Substitutions in a nanobody designed against a Pseudomonas DUF1652 protein

Target, a DUF1652 domain-containing protein from an unclassified Pseudomonas: MFLSALELRNIIESSFLPKRCQCSLSPDLKMTVKVFAEDGTDTLDLLRTDIDAQHLNSCREIHELIAGLRSDLYHHHGENEHHEVLGKAL

Starting nanobody, numbered sequentially: QVQLVQSGGGLVQAGGSLRLSCAASVRTFSIPNMGWYRQAPGKQRELVADIYLGGVTLYADSGKGRFTISRDNAKNTVYLQMNRLKPEDTAVYYCHALAYGGGVVDAWGQGTQVTVSS

Here is the predicted structure of the unmutated complex.
Amino acid sequence: MFLSALELRNIIESSFLPKRCQCSLSPDLKMTVKVFAEDGTDTLDLLRTDIDAQHLNSCREIHELIAGLRSDLYHHHGENEHHEVLGKAL
Amino acid sequence: QVQLVQSGGGLVQAGGSLRLSCAASVRTFSIPNMGWYRQAPGKQRELVADIYLGGVTLYADSGKGRFTISRDNAKNTVYLQMNRLKPEDTAVYYCHALAYGGGVVDAWGQGTQVTVSS
């Protein structure tokens, strides 16, 4: 892993602003990402666990991880917007 | 929808310096990730440098020590200072912005040519 755990967490958590995001990394380099709703509660809009951070060895891999997390988040809200609340920004 | 407008670039002699700028159209929030890529003819687009709101910077080896990425969060503007330029730095340089929050941003600038003559 070419970033420190702190640097990786900072990148991941800042990538979802203004949504609150918590990124934790276990000693075995498994990462958990929680992205919270913007309603002031602890309701999760996204939960991903068991992400293998050991193999994040390039800027490309970090960007691909972030893109995947954003896609997962967007699909949950996009599907709701597409079917239920058209035109509402996520 | 975010639009990225690039400025800077042009023709410079080897050993010279250039400063690239890229301004995002959005002013209601700071974009978490902005960066610079480049593409030379016949080559794949490659990362040059990334910067995040937390101040973390990432540099590709090709420009490490010669290039400096910086940002003005209030203006959502990212800069690339390129020093000691070499002919192999000749490429089209693209700004990239990536954000999530109220909507997905994945936007590219129009590209600016950098040409380094020997």
């Amino acid at each position: 892993m070419f970033l420190s755990a702190l640097e990786l967490r900072n990148i991941i958590e800042s990538s979802f602003l203004p949504k609150r995001c918590q990124c934790s990394l276990s000693p075995d380099l498994k990462m958990t990402v929680k992205v919270f709703a913007e309603d002031g509660t602890d309701t999760l809009d996204l939960l991903r666990t068991d992400i293998d951070a050991q193999h994040l060895n390039s800027c490309r891999e970090i960007h691909e991880l972030i893109a995947g997390l954003r896609s997962d988040l967007y699909h949950h809200h996009g599907e709701n917007e597409h079917h239920e609340v058209l035109g509402k920004a996520l | 929808q975010v639009q990225l407008v690039q400025s800077g670039g042009g023709l410079v002699q080897a050993g010279g310096s250039l400063r690239l700028s890229c301004a995002a159209s959005v002013r209601t929030f700071s974009i978490p990730n902005m960066g610079w890529y480049r593409q030379a003819p016949g080559k794949q687009r490659e990362l040059v440098a990334d910067i995040y709101l937390g101040g973390v910077t990432l540099y590709a080896d090709s420009g490490k020590g010669r290039f400096t990425i910086s940002r003005d969060n209030a203006k959502n503007t990212v800069y690339l200072q390129m020093n000691r330029l070499k002919p192999e730095d000749t490429a089209v340089y693209y700004c990239h912005a990536l954000a999530y929050g109220g909507g997905v941003v994945d936007a590219w600038g129009q590209g600016t040519q950098v040409t380094v003559s020997s």

All structures and binding changes are computed predictions, not measurements.

(1) L58S in CDR2 accompanies A99V, Y100K and G102A in CDR3. The starting design has no reliable placement on the target, so its contacts are unknown. Against it, predicted binding is weaker. The variant is equally hard to place, leaving no structural explanation.

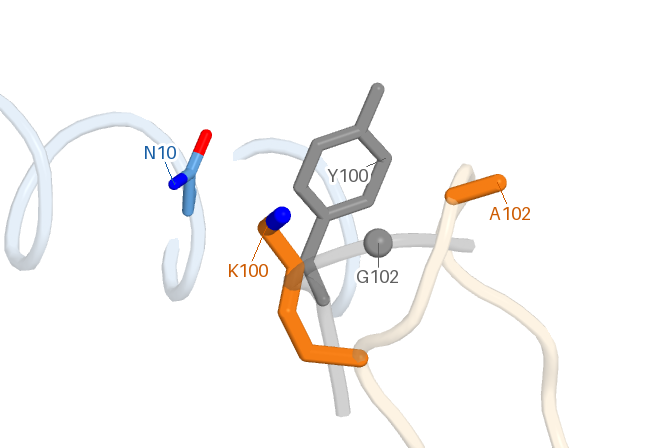
Y100K and G102A near target N10, with the old binder laid onto the new pose (old side chains gray, new orange, target residues blue). Each close-up shows one of several predicted models, with close polar atoms joined by dashes; the text goes by what most predictions agree on, which may be fewer bonds.

(2) Y52I and L53F in CDR2 join G102K, again at positions without known contacts. The variant is probably a worse binder than the starting design. Its placement remains uncertain, as does the cause.

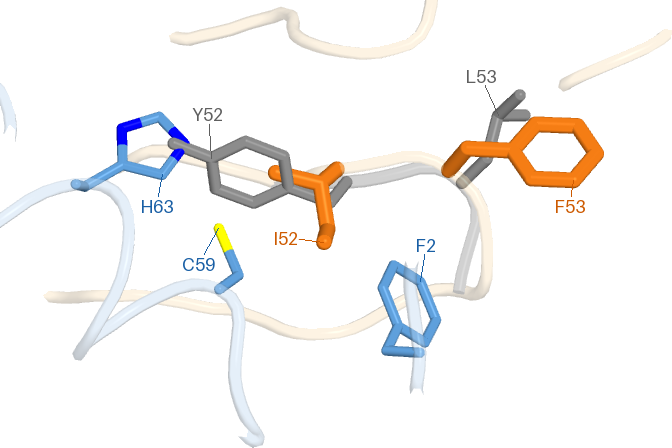
Y52I and L53F near target F2, C59 and H63, with the old binder laid onto the new pose.

(3) P32N, V56I and V104P alter CDR1, CDR2 and CDR3 of the starting design, respectively. Swapping them in is predicted to strengthen binding, and this becomes the best design so far. A defined interface appears: N32 rests against target S15 and hydrogen-bonds to R70 and the L17 backbone, I56 meets target E7 and I11, and P104 meets target Y74. Asparagine offers hydrogen-bond donors that proline lacks, which may anchor CDR1, although the substitutions share the credit.

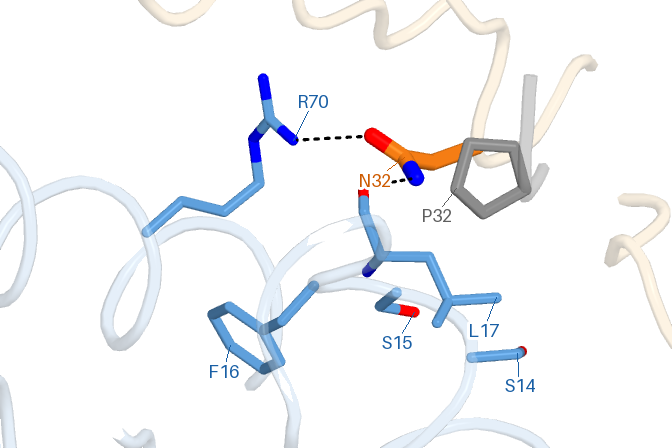
P32N beside target S14, S15, F16, L17 and R70.

(4) S30Y, N32T and I56F replace a serine grazing target L17 and P18, the hydrogen-bonding asparagine, and the isoleucine against target E7 and I11. The binder bearing them is predicted to engage far less tightly than the best design so far. It no longer docks reliably, perhaps because threonine cannot reach asparagine's partners.

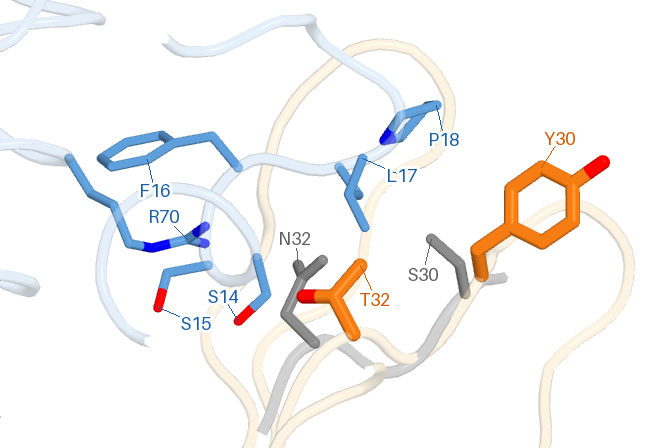
N32T and S30Y beside target S14 to P18 and R70.

(5) N32R is combined with L58M, L98Q and A99T. Besides the N32 bonds, these affect L58 against target L3, C59 and I62, L98 against target R70, and the A99 backbone bond to that arginine. Versus the best design so far, predicted binding is much weaker, with no dependable pose. Placing an arginine near target R70 may introduce charge repulsion.

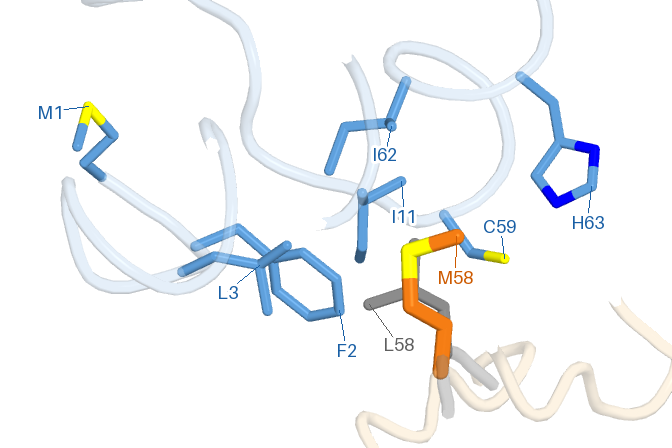
L58M among target F2, L3, I11, C59, I62 and H63.

(6) S30I, Y52F, L53F and L98Y change residues that respectively graze target L17 and P18, cover I11 and I66, touch S14, and lean on R70. The result is probably a better binder, and all four are kept. I30 now rests on target P18 and F53 on L17, while F52 and Y98 retain their predecessors' partners. Target R70 hydrogen-bonds to binder N33 in place of the A99 backbone. Fuller nonpolar coverage of target L17 and P18 plausibly contributes.

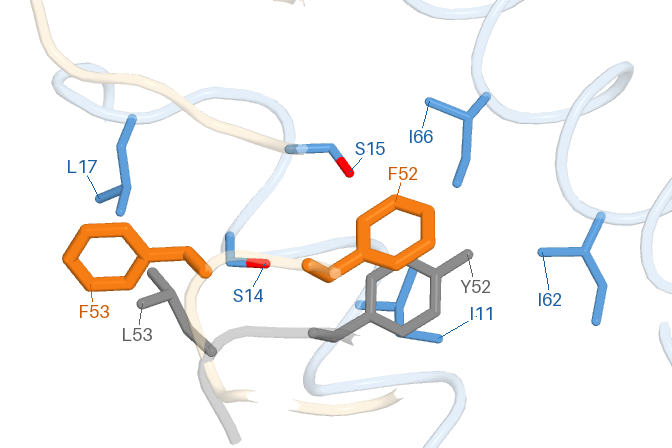
Y52F and L53F beside target I11, S14, S15, L17, I62 and I66.

(7) I30R, L58F and Y100R replace I30 on target P18, L58 among target L3, I11, C59 and I62, and Y100, which contacts target P18 and Y74 and hydrogen-bonds to E38. Swapping them in is expected to leave a far weaker binder. No placement is trustworthy; the arginines may suit the nonpolar surface around target P18 poorly.

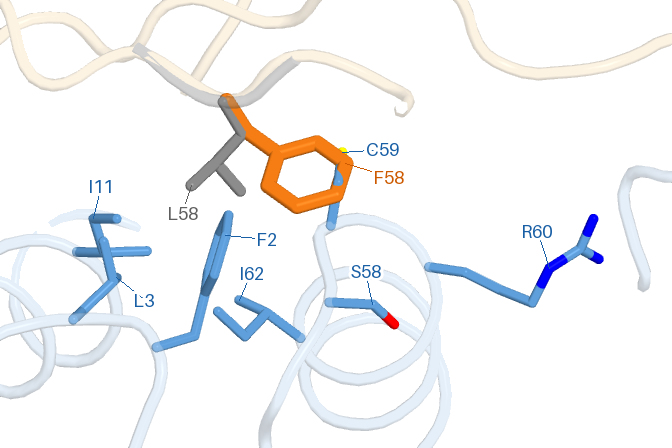
L58F near target L3, I11, C59 and I62, with the variant laid onto the earlier pose.

(8) N32G, F53V, L58V and Y59A all shrink side chains. N32 bonds to the target backbone at S14 and L17, F53 covers target L17, L58 occupies its hydrophobic patch, and Y59 brushes target C59. This binder is predicted to engage much less tightly than the best design so far. Docking becomes uncertain, plausibly because hydrogen bonding and nonpolar bulk are removed together.

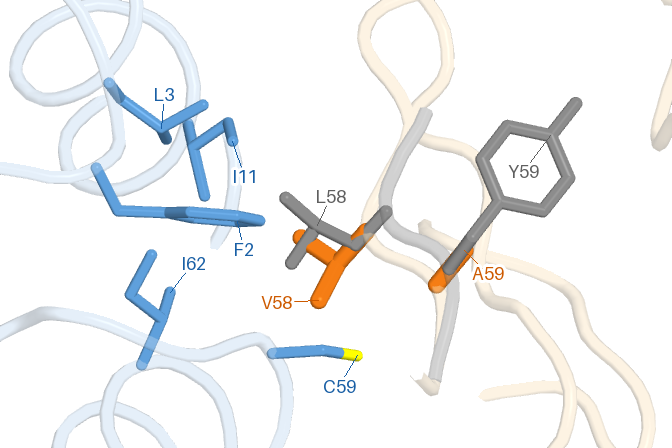
L58V and Y59A near target F2, L3, I11, C59 and I62, with the variant laid onto the earlier pose.

(9) D106N alone changes a CDR3 aspartate that only skims target K88. Against the best design so far, predicted binding is stronger, and the substitution is retained. The pose shifts, and N106 lies against target E81 and hydrogen-bonds to it. Binder N32 adds a bond to the target S15 backbone, Y98 reaches target I66, and A99 regains target R70, while the N33 and Y100 hydrogen bonds disappear. A neutral amide likely suits this acidic target loop because it can donate a hydrogen bond where aspartate would be repelled.

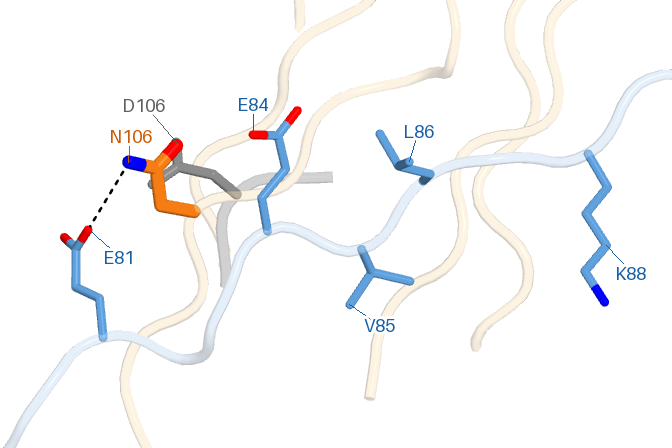
D106N beside target E81, E84, V85, L86 and K88.

(10) N32F, L58F and G103Y put aromatic rings in place of the asparagine bonded to target S14, S15 and L17, the leucine in the patch around target I62, and a glycine without a steady partner. The variant is probably a far worse binder and cannot be placed reliably. Phenylalanine cannot reproduce the asparagine's bonds, and the rings may crowd the interface.

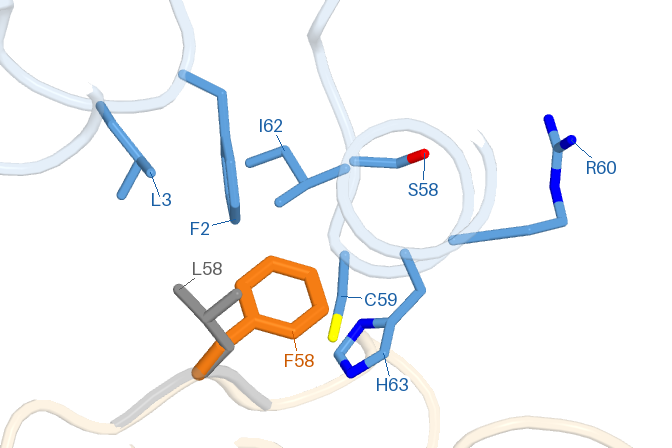
L58F near target F2, L3, C59, I62 and H63, with the variant laid onto the earlier pose.

(11) N32H and L58F revisit those sites alongside Y59H and P104L. Y59 brushes target C59, while P104 contacts target Y74 and E81 and bonds through its backbone to H82. Swapping them in is predicted to weaken binding greatly, and no clear pose emerges. Histidine is polar, but its ring may not match the geometry of asparagine's amide.

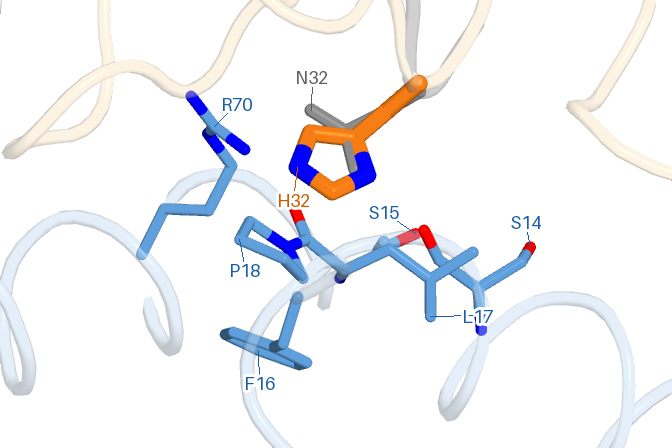
N32H near target S14 to P18 and R70, with the variant laid onto the earlier pose.

(12) D50S, F52M, I56H and Y98G affect the target's helical face. D50 in CDR2 hydrogen-bonds to target H63, F52 covers target I11, H63 and I66, I56 meets target E7 and I11, and Y98 spans target I66, A67 and R70. The binder bearing them is expected to engage far less tightly than the best design so far. Its position is unresolved, possibly reflecting lost hydrophobic coverage of target I11 and I66.

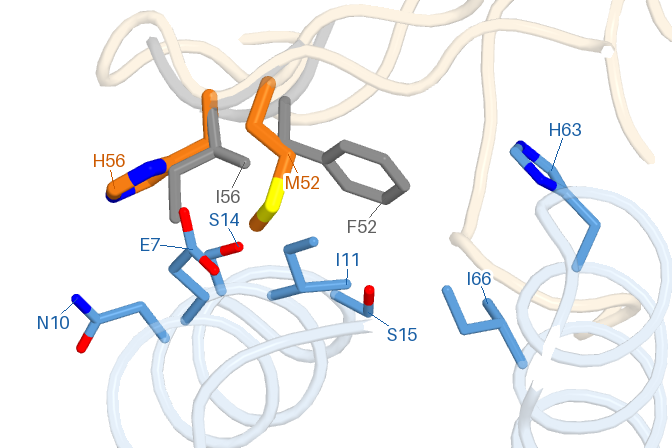
F52M and I56H near target E7, I11, H63 and I66, with the variant laid onto the earlier pose.

(13) N32E, F53R, Y98P and P104V replace the backbone-binding asparagine, the rings against target S14 and L17 and against I66 and R70, and the proline beside target Y74. Versus the best design so far, predicted binding is much weaker, without a credible pose. Glutamate cannot donate hydrogen bonds to backbone carbonyls, and proline may distort CDR3.

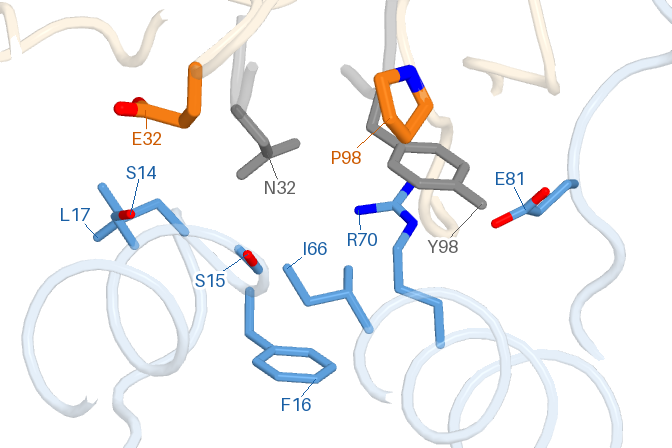
N32E and Y98P near target S14 to L17, I66 and R70, with the variant laid onto the earlier pose.

(14) P104V alone restores the starting residue where proline contacts target Y74, E81 and H82. This is probably a worse binder than the best design so far. Valine keeps those partners, with less hydrogen bonding to H82. Binder I30, Y98 and A99 lose target L17, I66 and R70, respectively, while N33 gains target R70 and I56 gains N10. Valine may seat the loop less well, but these mixed changes give no clear cause.

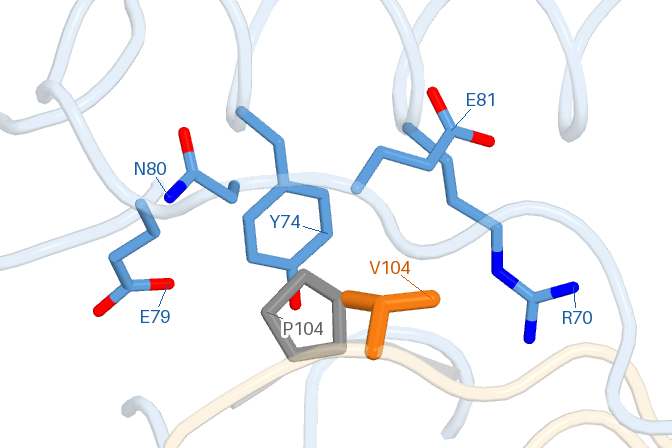
P104V beside target R70, Y74, E79, N80 and E81.

(15) D50I, T57A, Y100M and P104F replace the aspartate bonded to target H63, a CDR2 threonine without steady contacts, the tyrosine on target P18 and Y74, and the same proline. Swapping them in is predicted to give a stronger binder, and all are carried forward. M100 lies against target F16 and K19, while F104 contacts target Y74, N80 and E81 and keeps a backbone bond to H82. I50 only grazes target C59 and H63, and A57 has no steady partner. Binder F29 gains target H82, and L58 exchanges target I11 for F2. The Y98 and A99 losses seen with valine recur, so they are evidently tolerable. The new CDR3 packing may compensate, though no substitution is isolated.

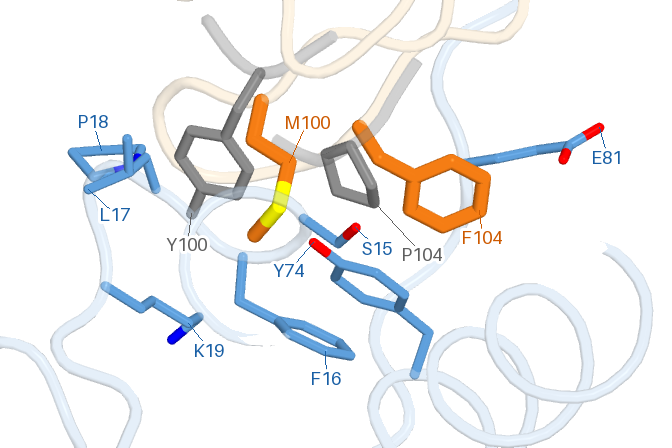
P104F and Y100M beside target F16, P18, K19, Y74 and E81.

(16) F29D, L58P, Y59R and V105S change F29 and V105, both against target H82, L58 among target F2, L3, C59 and I62, and Y59 at the edge of target C59. This binder is predicted to engage far less tightly than the best design so far. It adopts a different pose, with D29 skimming target C59 and H63, R59 skimming target E84, and P58 and S105 lacking steady partners. Losing nonpolar contacts on both sides of the interface probably unseats it.

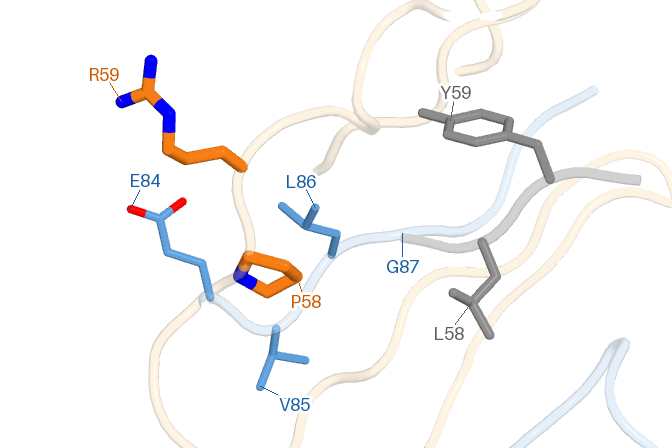
L58P and Y59R near target E84 to G87, with the old binder laid onto the new pose.

(17) F53V, Y98R and M100V replace residues against target S14 and L17, R70, and F16 and K19, respectively. Versus the best design so far, predicted binding is much weaker, and the placement is unreliable. The valines may be too short, and R98 may repel target R70.

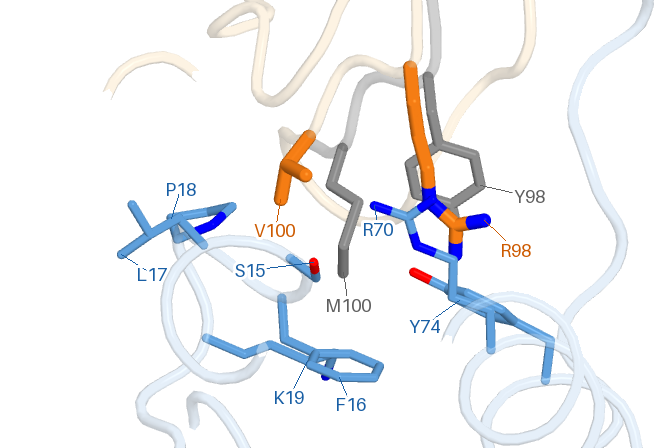
Y98R and M100V near target F16, K19, R70 and Y74, with the variant laid onto the earlier pose.

Variant 15 is the best overall, with a confidently modelled interface and far stronger predicted binding than the start: QVQLVQSGGGLVQAGGSLRLSCAASVRTFIINNMGWYRQAPGKQRELVAIIFFGGIALYADSGKGRFTISRDNAKNTVYLQMNRLKPEDTAVYYCHAYAMGGGFVNAWGQGTQVTVSS

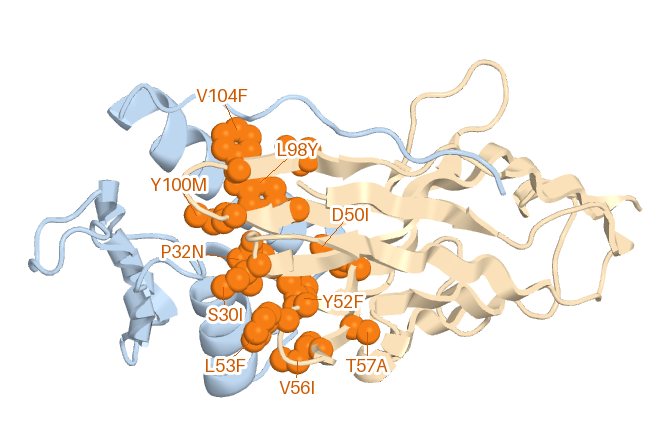
The final complex, with the target pale blue, the binder pale orange and side chains that differ from the start as orange spheres.

The predictions favor a largely hydrophobic binder surface with a few well-placed amides. Binder N32 bonds to the target backbone at S14 and L17, and N33 to target R70. Binder F52, I56 and L58 cover the target patch formed by F2, L3, I11, I62 and I66, with framework Y37 and L47 at target H63. Binder I30, F53 and M100 supply nonpolar bulk along target F16 to K19, Y98 lays a ring against target R70, and F29, F104 and V105 meet target Y74 and the loop around H82. Single substitutions support asparagine over aspartate at binder position 106 and proline over valine at 104, where phenylalanine also serves.

The predictions disfavor replacing binder N32 or L58, shrinking its aromatic contacts, and introducing charge against nonpolar patches or positive charge near target R70. These cautions come from combined substitutions, so the contribution of each remains an inference.